Replacements in a minibinder against a bacterial phosphohistidine phosphatase

The surface that the binder covered on this bacterial phosphohistidine phosphatase was made mostly of loops and short stretches of helix. It held a pocket of arginines and histidines, with a tryptophan-bearing loop to one side and a patch of leucine, proline and alanine to the other.

Target sequence: MSSTTKTVLILRHAKSSWDTPSISDKDRPLNSRGQRDAPKVGQLLIEEQLVPDLILTSSAKRARQTANLVVGSSQYAHGITEVSQFYLAQPLAYMSYLSDLPDHYSRVMVIGHNPGLELLIDELTGCHETMPTAALAQVCLPIDNWPEILSLNNKNRGQLIRLWRPKETFIQ

Starting binder, 68 residues: MRLSRKELSILEKLFFALWRFVIFYRSEGGSFMSEKEEDIIFKLLERIWDEIQSLKRENKGGDDDERV

The two are predicted to dock like this:
């Protein structure tokens, strides 16, 4: 039994607060809009049958809060893994971490920040897409094993299956 | 003030250059910025990025506002 694909769900943290200027960037929390949008991502995961088997989040508070709210509104049954290397990270940080994953993980969510996430989609798929806060991208990778993510090229590139943006998806 | 699509594209490239420089500086353990200055820069980068995307959405109102 072999898998010929892996799925990476790429989630930009939900909207954060700017209300308290003295708080460091890493500790900025979600604002009220972000608190409303993040659970809707969890609901979307159920509706689309995309609940991941692993959630990896940036250690930034806004990302951790997004992850917790997504978990609370989804059927995700595991702990959330914080990855400090994802804070304001470039694509290689995400890809390197994913390359070390056990191969039994087949659908993995990463929660992080722009522009790194937009560049990651481009690196994996060649697609140039914008990701507002709480946007979710579904990327299919033609790999059996996670280390292969570092060897993708123009002939063996991933595919952007869907991109959900809050204003287009979360009407009402 | 409204920016053309080309001006926004250039602004976005300048932003990416700045962001890559900041990440490089952080990875090399540079010391020309204090921790407080670094935090301010991190806050500005995300805000500038969001503003650029907001301006691009405003310009997508169907008029292809490239000024050449």

All structures and binding effects here came from computation, not measurement. The binder met the target with two helices. The first laid W19 across target residues A89, Q90, P115, G116 and L119. The second pointed E46 at target R12, H13, R28 and R62, and set D39 and K43 against the target loop from W18 to D25. Each design was made from the best one so far, called the parent, and compared with it.

The first design combined D39→H and K43→Y in helix 2. Both old residues had hydrogen bonded to the target's backbone, D39 at D25 and K43 at P21 and I23, and K43 had also lain against W18. Carrying these replacements, the binder was predicted to bind worse than the parent. It could not be placed reliably on the target. The rings may have fitted the loop poorly, though their separate effects were unknown.

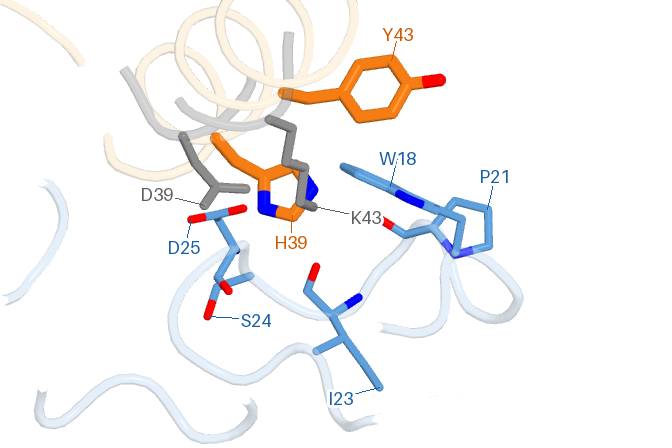
D39→H and K43→Y laid onto the parent's pose near target W18, P21, I23, S24 and D25, with old side chains gray, new ones orange and target residues blue. Here and below, any dashes link polar atoms that lie close in one sampled model; only those that persist from model to model count as bonds in the text.

The next replacement was R26→Y in helix 1, where the arginine had grazed target Y87 and L88. Our model suggested that it greatly hindered recognition of the target. No dependable pose emerged, and such light original contacts did not explain so large a loss.

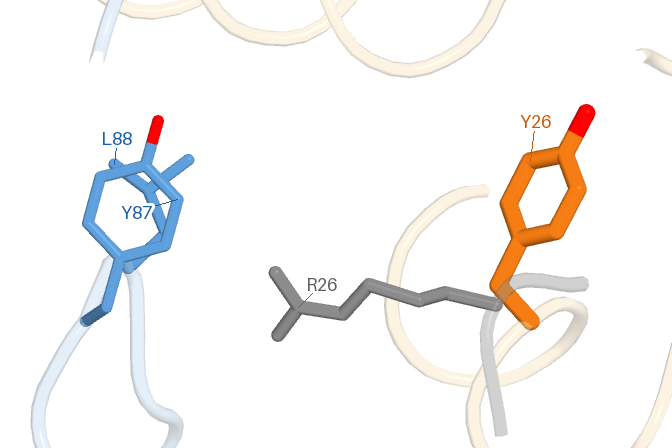
R26→Y beside target Y87 and L88.

K6→E reversed a charge early in helix 1, at a residue with no lasting target contact. Judged against the parent, the variant's predicted hold was neither firmer nor looser, and it was not kept. The glutamate also stayed clear of the target, which probably made the charge unimportant. Elsewhere, binder R26 took over from F42 in touching target Y87.

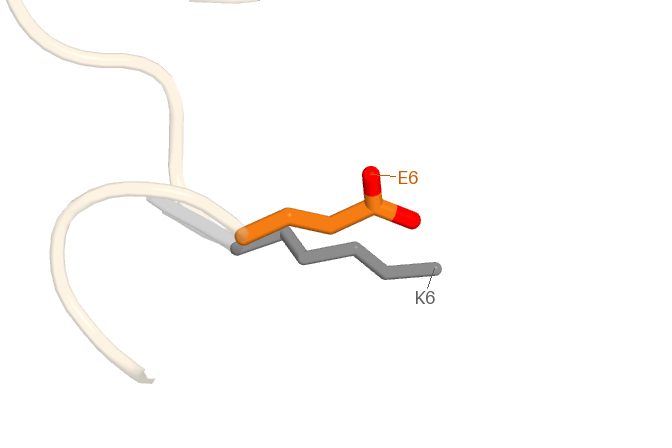
K6→E, with the old binder laid onto the new pose and no target residue close enough to draw.

I23→L changed a helix 1 residue that had only brushed target L88 and Q90. With leucine there, the binder was predicted to bind better, and this design became the parent. L23 settled against Q90. Leucine branches farther from the backbone than isoleucine, which may have improved its reach while also suiting the helix.

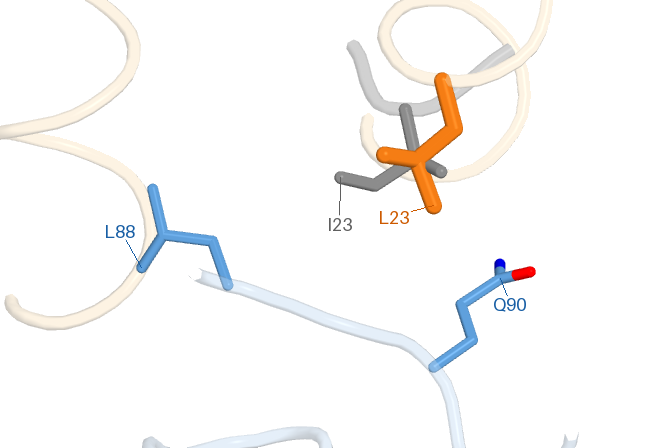
Binder I23→L beside target L88 and Q90.

Another design paired R26→D with D65→N. R26 had been in slight contact with target Y87, and D65, near the binder's end, with K15 and K167. The model suggested that the pair severely hindered recognition. The pose was uncertain, leaving no contacts to interpret and no way to divide the blame.

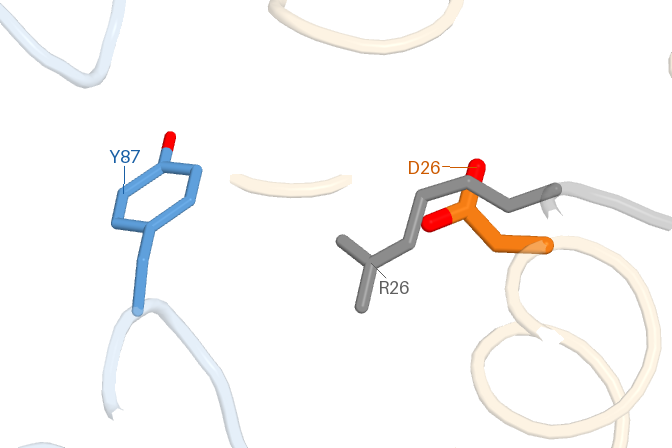
R26→D beside target Y87.

E66→Q removed a charge that had formed salt bridges with target R33 and K167. The variant's computed hold was about as firm as the parent's, and the parent stayed. Q66 had no persistent partner. Exposed salt bridges near a chain end compete with water and are often mobile, so these had probably contributed little.

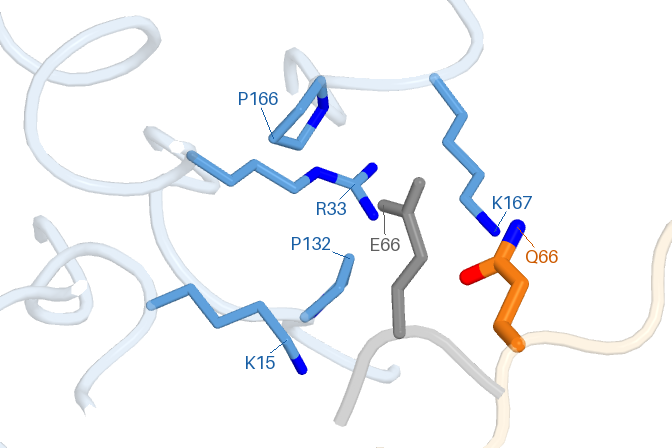
E66→Q near target K15, R33, P132, P166 and K167.

F16→I altered a helix 1 residue that rested on target L119 in the parent. Carrying it, the binder was expected to bind better, and the replacement was kept. I16 still met L119, while binder R20 gained contact with Q90 and F15 left P115. A smaller hydrophobic side chain may have let the helix sit more comfortably on this patch.

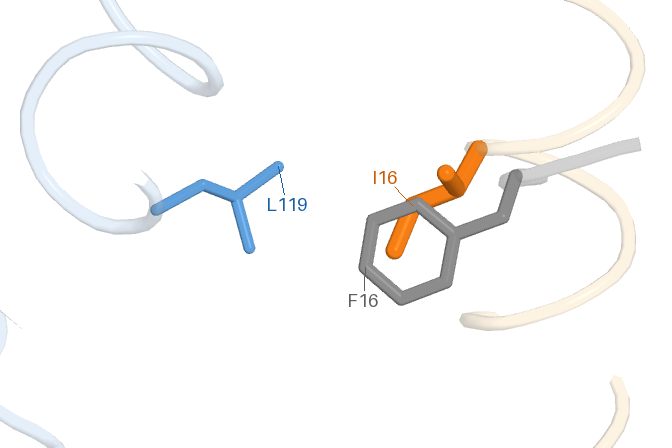
F16→I beside target L119.

L23→M returned to the binder position now lying against target Q90. The model suggested that it enhanced recognition, and this became the new parent. M23 packed against target L88 instead, and binder F15 regained P115. The flexible, unbranched methionine had apparently found a more hydrophobic partner.

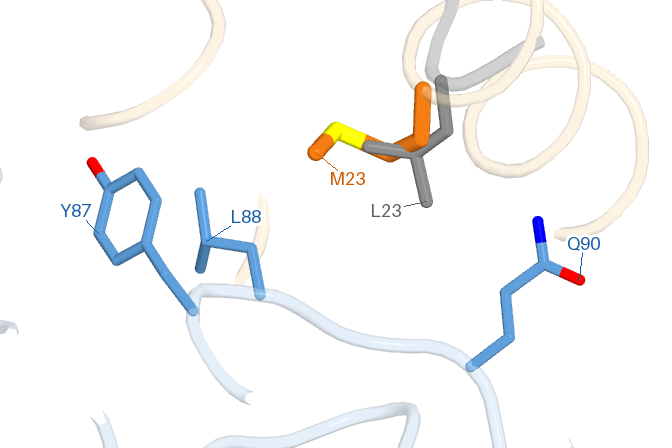
L23→M among target Y87, L88 and Q90.

W19→L replaced the tryptophan that spanned target A89, Q90, P115, G116 and L119 and, in this parent, hydrogen bonded to the L88 backbone. Against the parent, the variant's modelled hold was much looser. Leucine reached only Q90 and P115. It had neither the indole's breadth nor its NH donor, so hydrophobicity alone seemed insufficient.

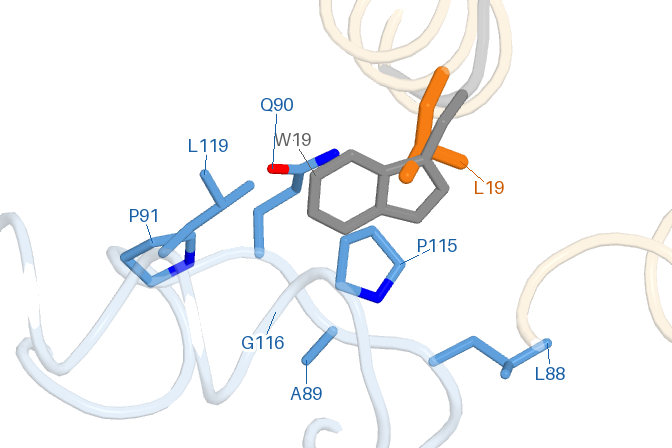
W19→L near target L88, A89, Q90, P115, G116 and L119.

F15→Y was tried with E46→D. F15 had touched target P115, while E46 had formed salt bridges with R12 and R62 and hydrogen bonds with H13 and the N114 backbone. Carrying both, the binder was predicted to bind far worse. Y15 kept P115, but D46 paired with R12 and R28, lost R62 and the histidine contacts, and sat near the like charge of target D25. Binder W19 also lost its backbone bond. Aspartate was plausibly too short for the pocket, although the tyrosine's share was not isolated.

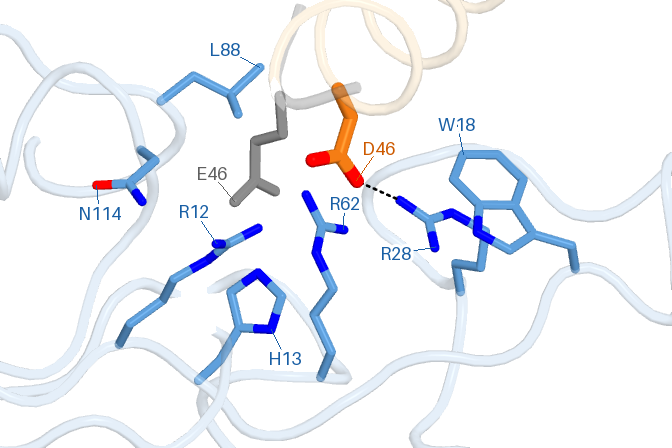
E46→D among target R12, H13, W18, R28, R62, L88 and N114.

D39→N swapped acid for amide where the binder touched target S24 and bonded to the D25 backbone. The model suggested that this strongly hindered recognition. N39 kept both contacts, though binder W19 lost its bond to L88. The local contacts did not explain the drop. One possibility was that a charged carboxylate accepted the backbone hydrogen bond more strongly.

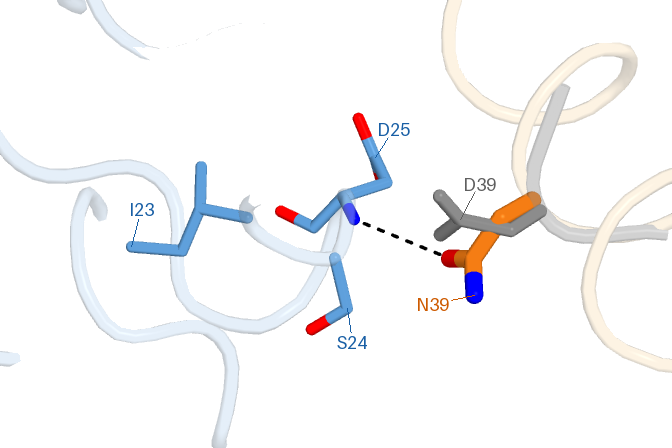
D39→N beside target I23, S24 and D25.

D39→S and K43→R together changed the residues that had bonded to the backbone of the target's P21 to D25 loop. Compared with the parent, this variant's predicted hold was far looser. S39 preserved the aspartate's contacts, but R43 lost P21 and S24 and approached the positive charge of target R28. Binder W19 again lost its backbone bond. Repulsion at 43, the missing charge at 39, or both could have been responsible.

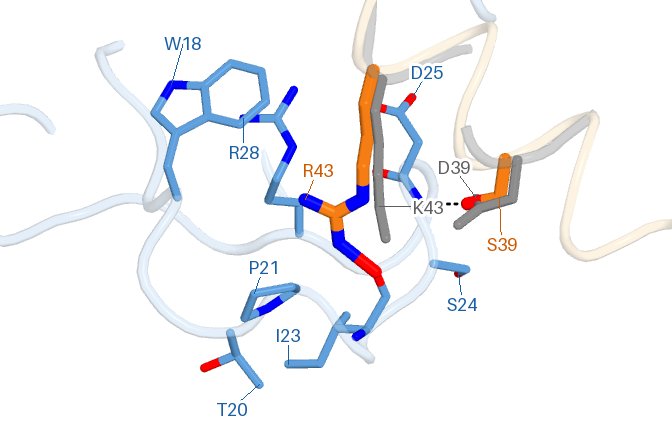
D39→S and K43→R near target W18, P21, I23, S24, D25 and R28.

I16→W put a large ring where isoleucine had met target L119. Carrying it, the binder was computed to bind much worse. W16 touched both P115 and L119, and binder R26 gained backbone bonds to Y87 and L88, but W19 lost A89, G116 and its bond to L88. The added bulk probably displaced W19, consistent with isoleucine having outdone phenylalanine here.

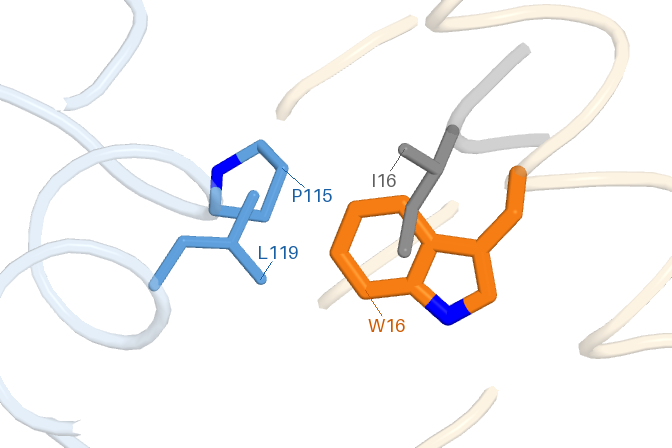
I16→W beside target P115 and L119.

R26→Y was then combined with F42→L. In this parent R26 had no stable target contact, and F42, in helix 2, lay against target D25, Y87 and L88. The model suggested that the pair enhanced recognition, and both were carried forward. L42 kept D25 and L88, while Y26 took up Y87. Binder R20 also gained a hydrogen bond to Q90, and E46 touched L88. Since R26→Y alone had fared very badly, the smaller leucine may have made room for the tyrosine. However, positions 16 and 23 had also changed since then, and F42→L was never tried alone.

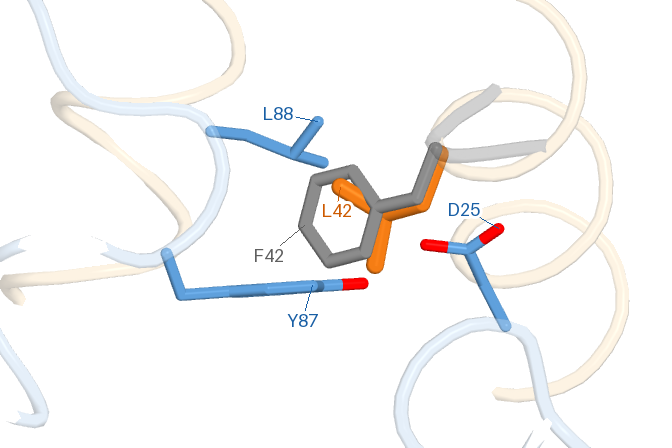
F42→L beside target D25, Y87 and L88.

W19→Q placed a polar side chain where the indole had covered the target from A89 to L119 and bonded to the L88 backbone. Judged against the parent, the variant's expected hold was looser. Q19 kept that bond, added one to Q90 and touched P115, but gave up A89, G116 and L119. Taken with the leucine result, this implied that the site favored a donor and a broad ring together.

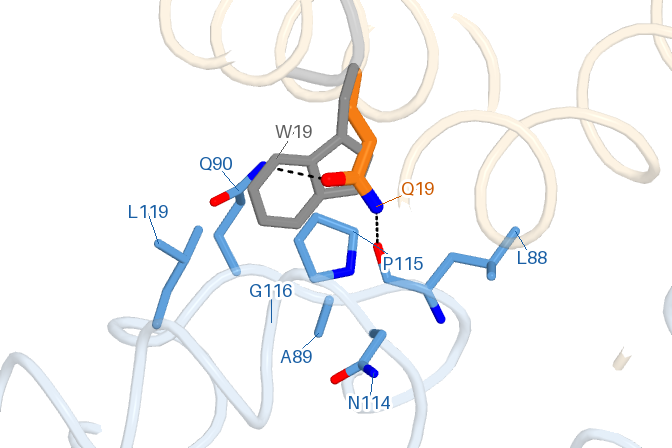
W19→Q near target L88, A89, Q90, P115, G116 and L119.

L45→V came with E46→Q. L45 had scarcely reached target L88, whereas E46 had engaged R12, R62, H13, H113 and N114. With these replacements, the binder was predicted to bind far worse. V45 made no regular contact, and Q46 hydrogen bonded to target D25 and R62 but had no salt bridges or histidine contacts. Binder M23 and Y26 lost their packing, and W19 its backbone bond. Losing the charge in a basic pocket was the likelier cause, though the valine could have contributed.

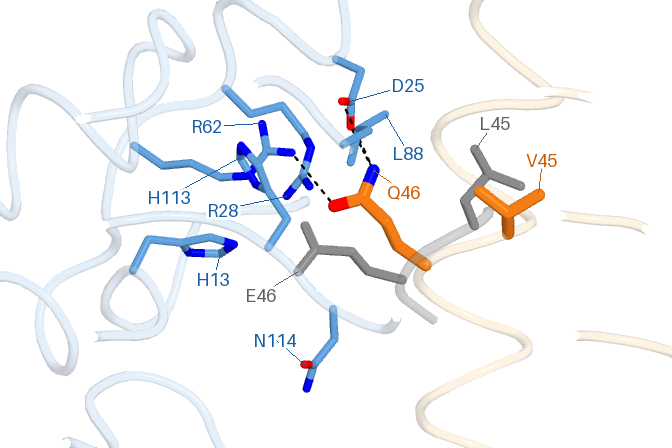
L45→V and E46→Q near target H13, D25, R28, R62, L88, H113 and N114.

K43→R was paired with L45→E. K43 had lain along target W18, S24 and D25 and bonded to the P21 and I23 backbone, while L45 had skimmed L88. The model suggested that the pair greatly hindered recognition. R43 kept those bonds but lost S24 and again neared target R28, and E45 remained at the edge of L88. Binder W19 lost its backbone bond and Y26 left Y87. Charge repulsion fitted both arginine designs, but neither tested it alone.

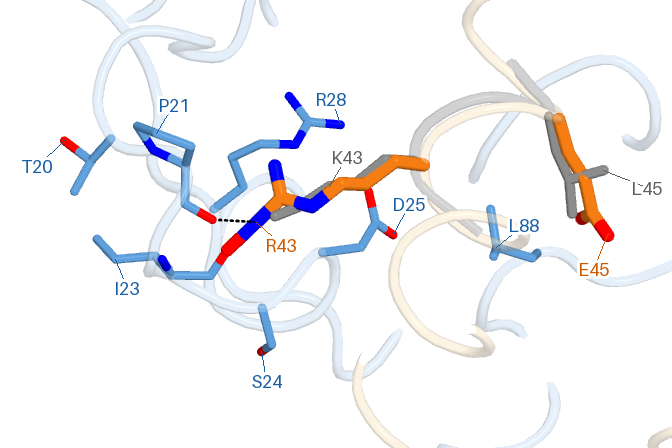
K43→R and L45→E near target P21, I23, S24, D25, R28 and L88.

Y25→D changed a helix 1 residue that had no consistent contact with the target. The variant's modelled hold was about the same as the parent's, and it was not adopted. The new aspartate also found no partner, so this position probably lay outside the interface.

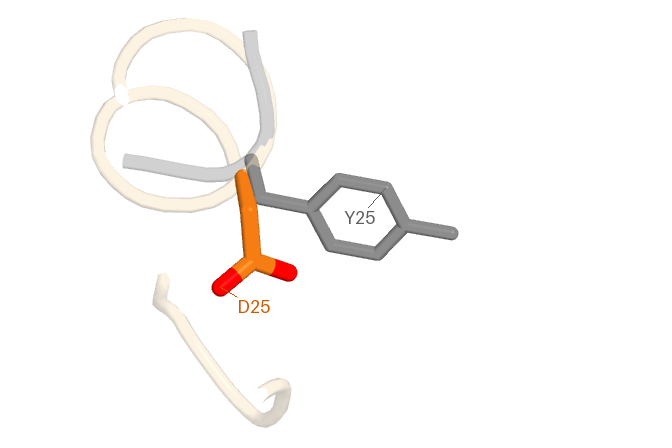
Binder Y25→D, with no target residue close enough to draw.

The best design overall carried F16→I, I23→M (by way of leucine), R26→Y and F42→L. It was predicted to bind far better than the starting binder, with a confidently modelled interface.

Final binder: MRLSRKELSILEKLFIALWRFVMFYYSEGGSFMSEKEEDIILKLLERIWDEIQSLKRENKGGDDDERV

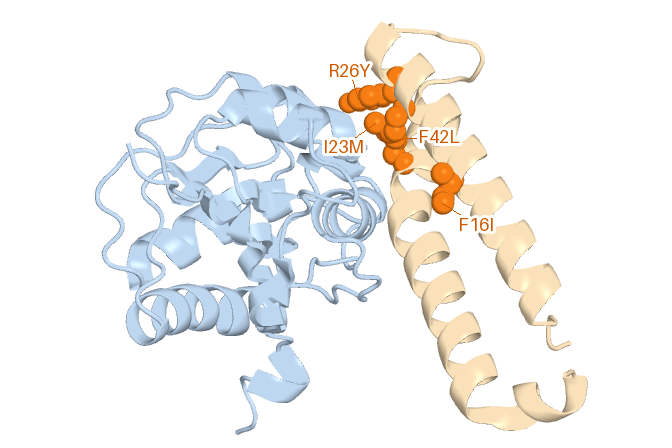
The whole final complex, with the target pale blue, the binder pale orange and side chains that differ from the start as orange spheres.

The predictions favored a binder that kept its original polar and aromatic anchors and adjusted the packing around them. On helix 2, that meant a glutamate at 46, long and charged enough to engage target R12, R62, H13 and H113, with aspartate at 39 and lysine at 43 along the target's loop backbone. Binder R47 on target W18, W49 on P115 and E118, and D50 on R12 completed this face but were never varied. On helix 1, it meant tryptophan at 19, covering the patch around target P115 and bonding to the L88 backbone, with R20 on Q90. Around it, the favored choices were a modest hydrophobic residue at 16, methionine at 23 for target L88, and tyrosine at 26 together with leucine at 42.

The predictions argued against extra bulk at 16, smaller residues at 19 and an amide at 39. On the weaker evidence of paired replacements, they also disfavored shortening or neutralizing E46 and placing arginine at 43, near target R28. The replacements at binder positions 6, 25 and 66 made little predicted difference.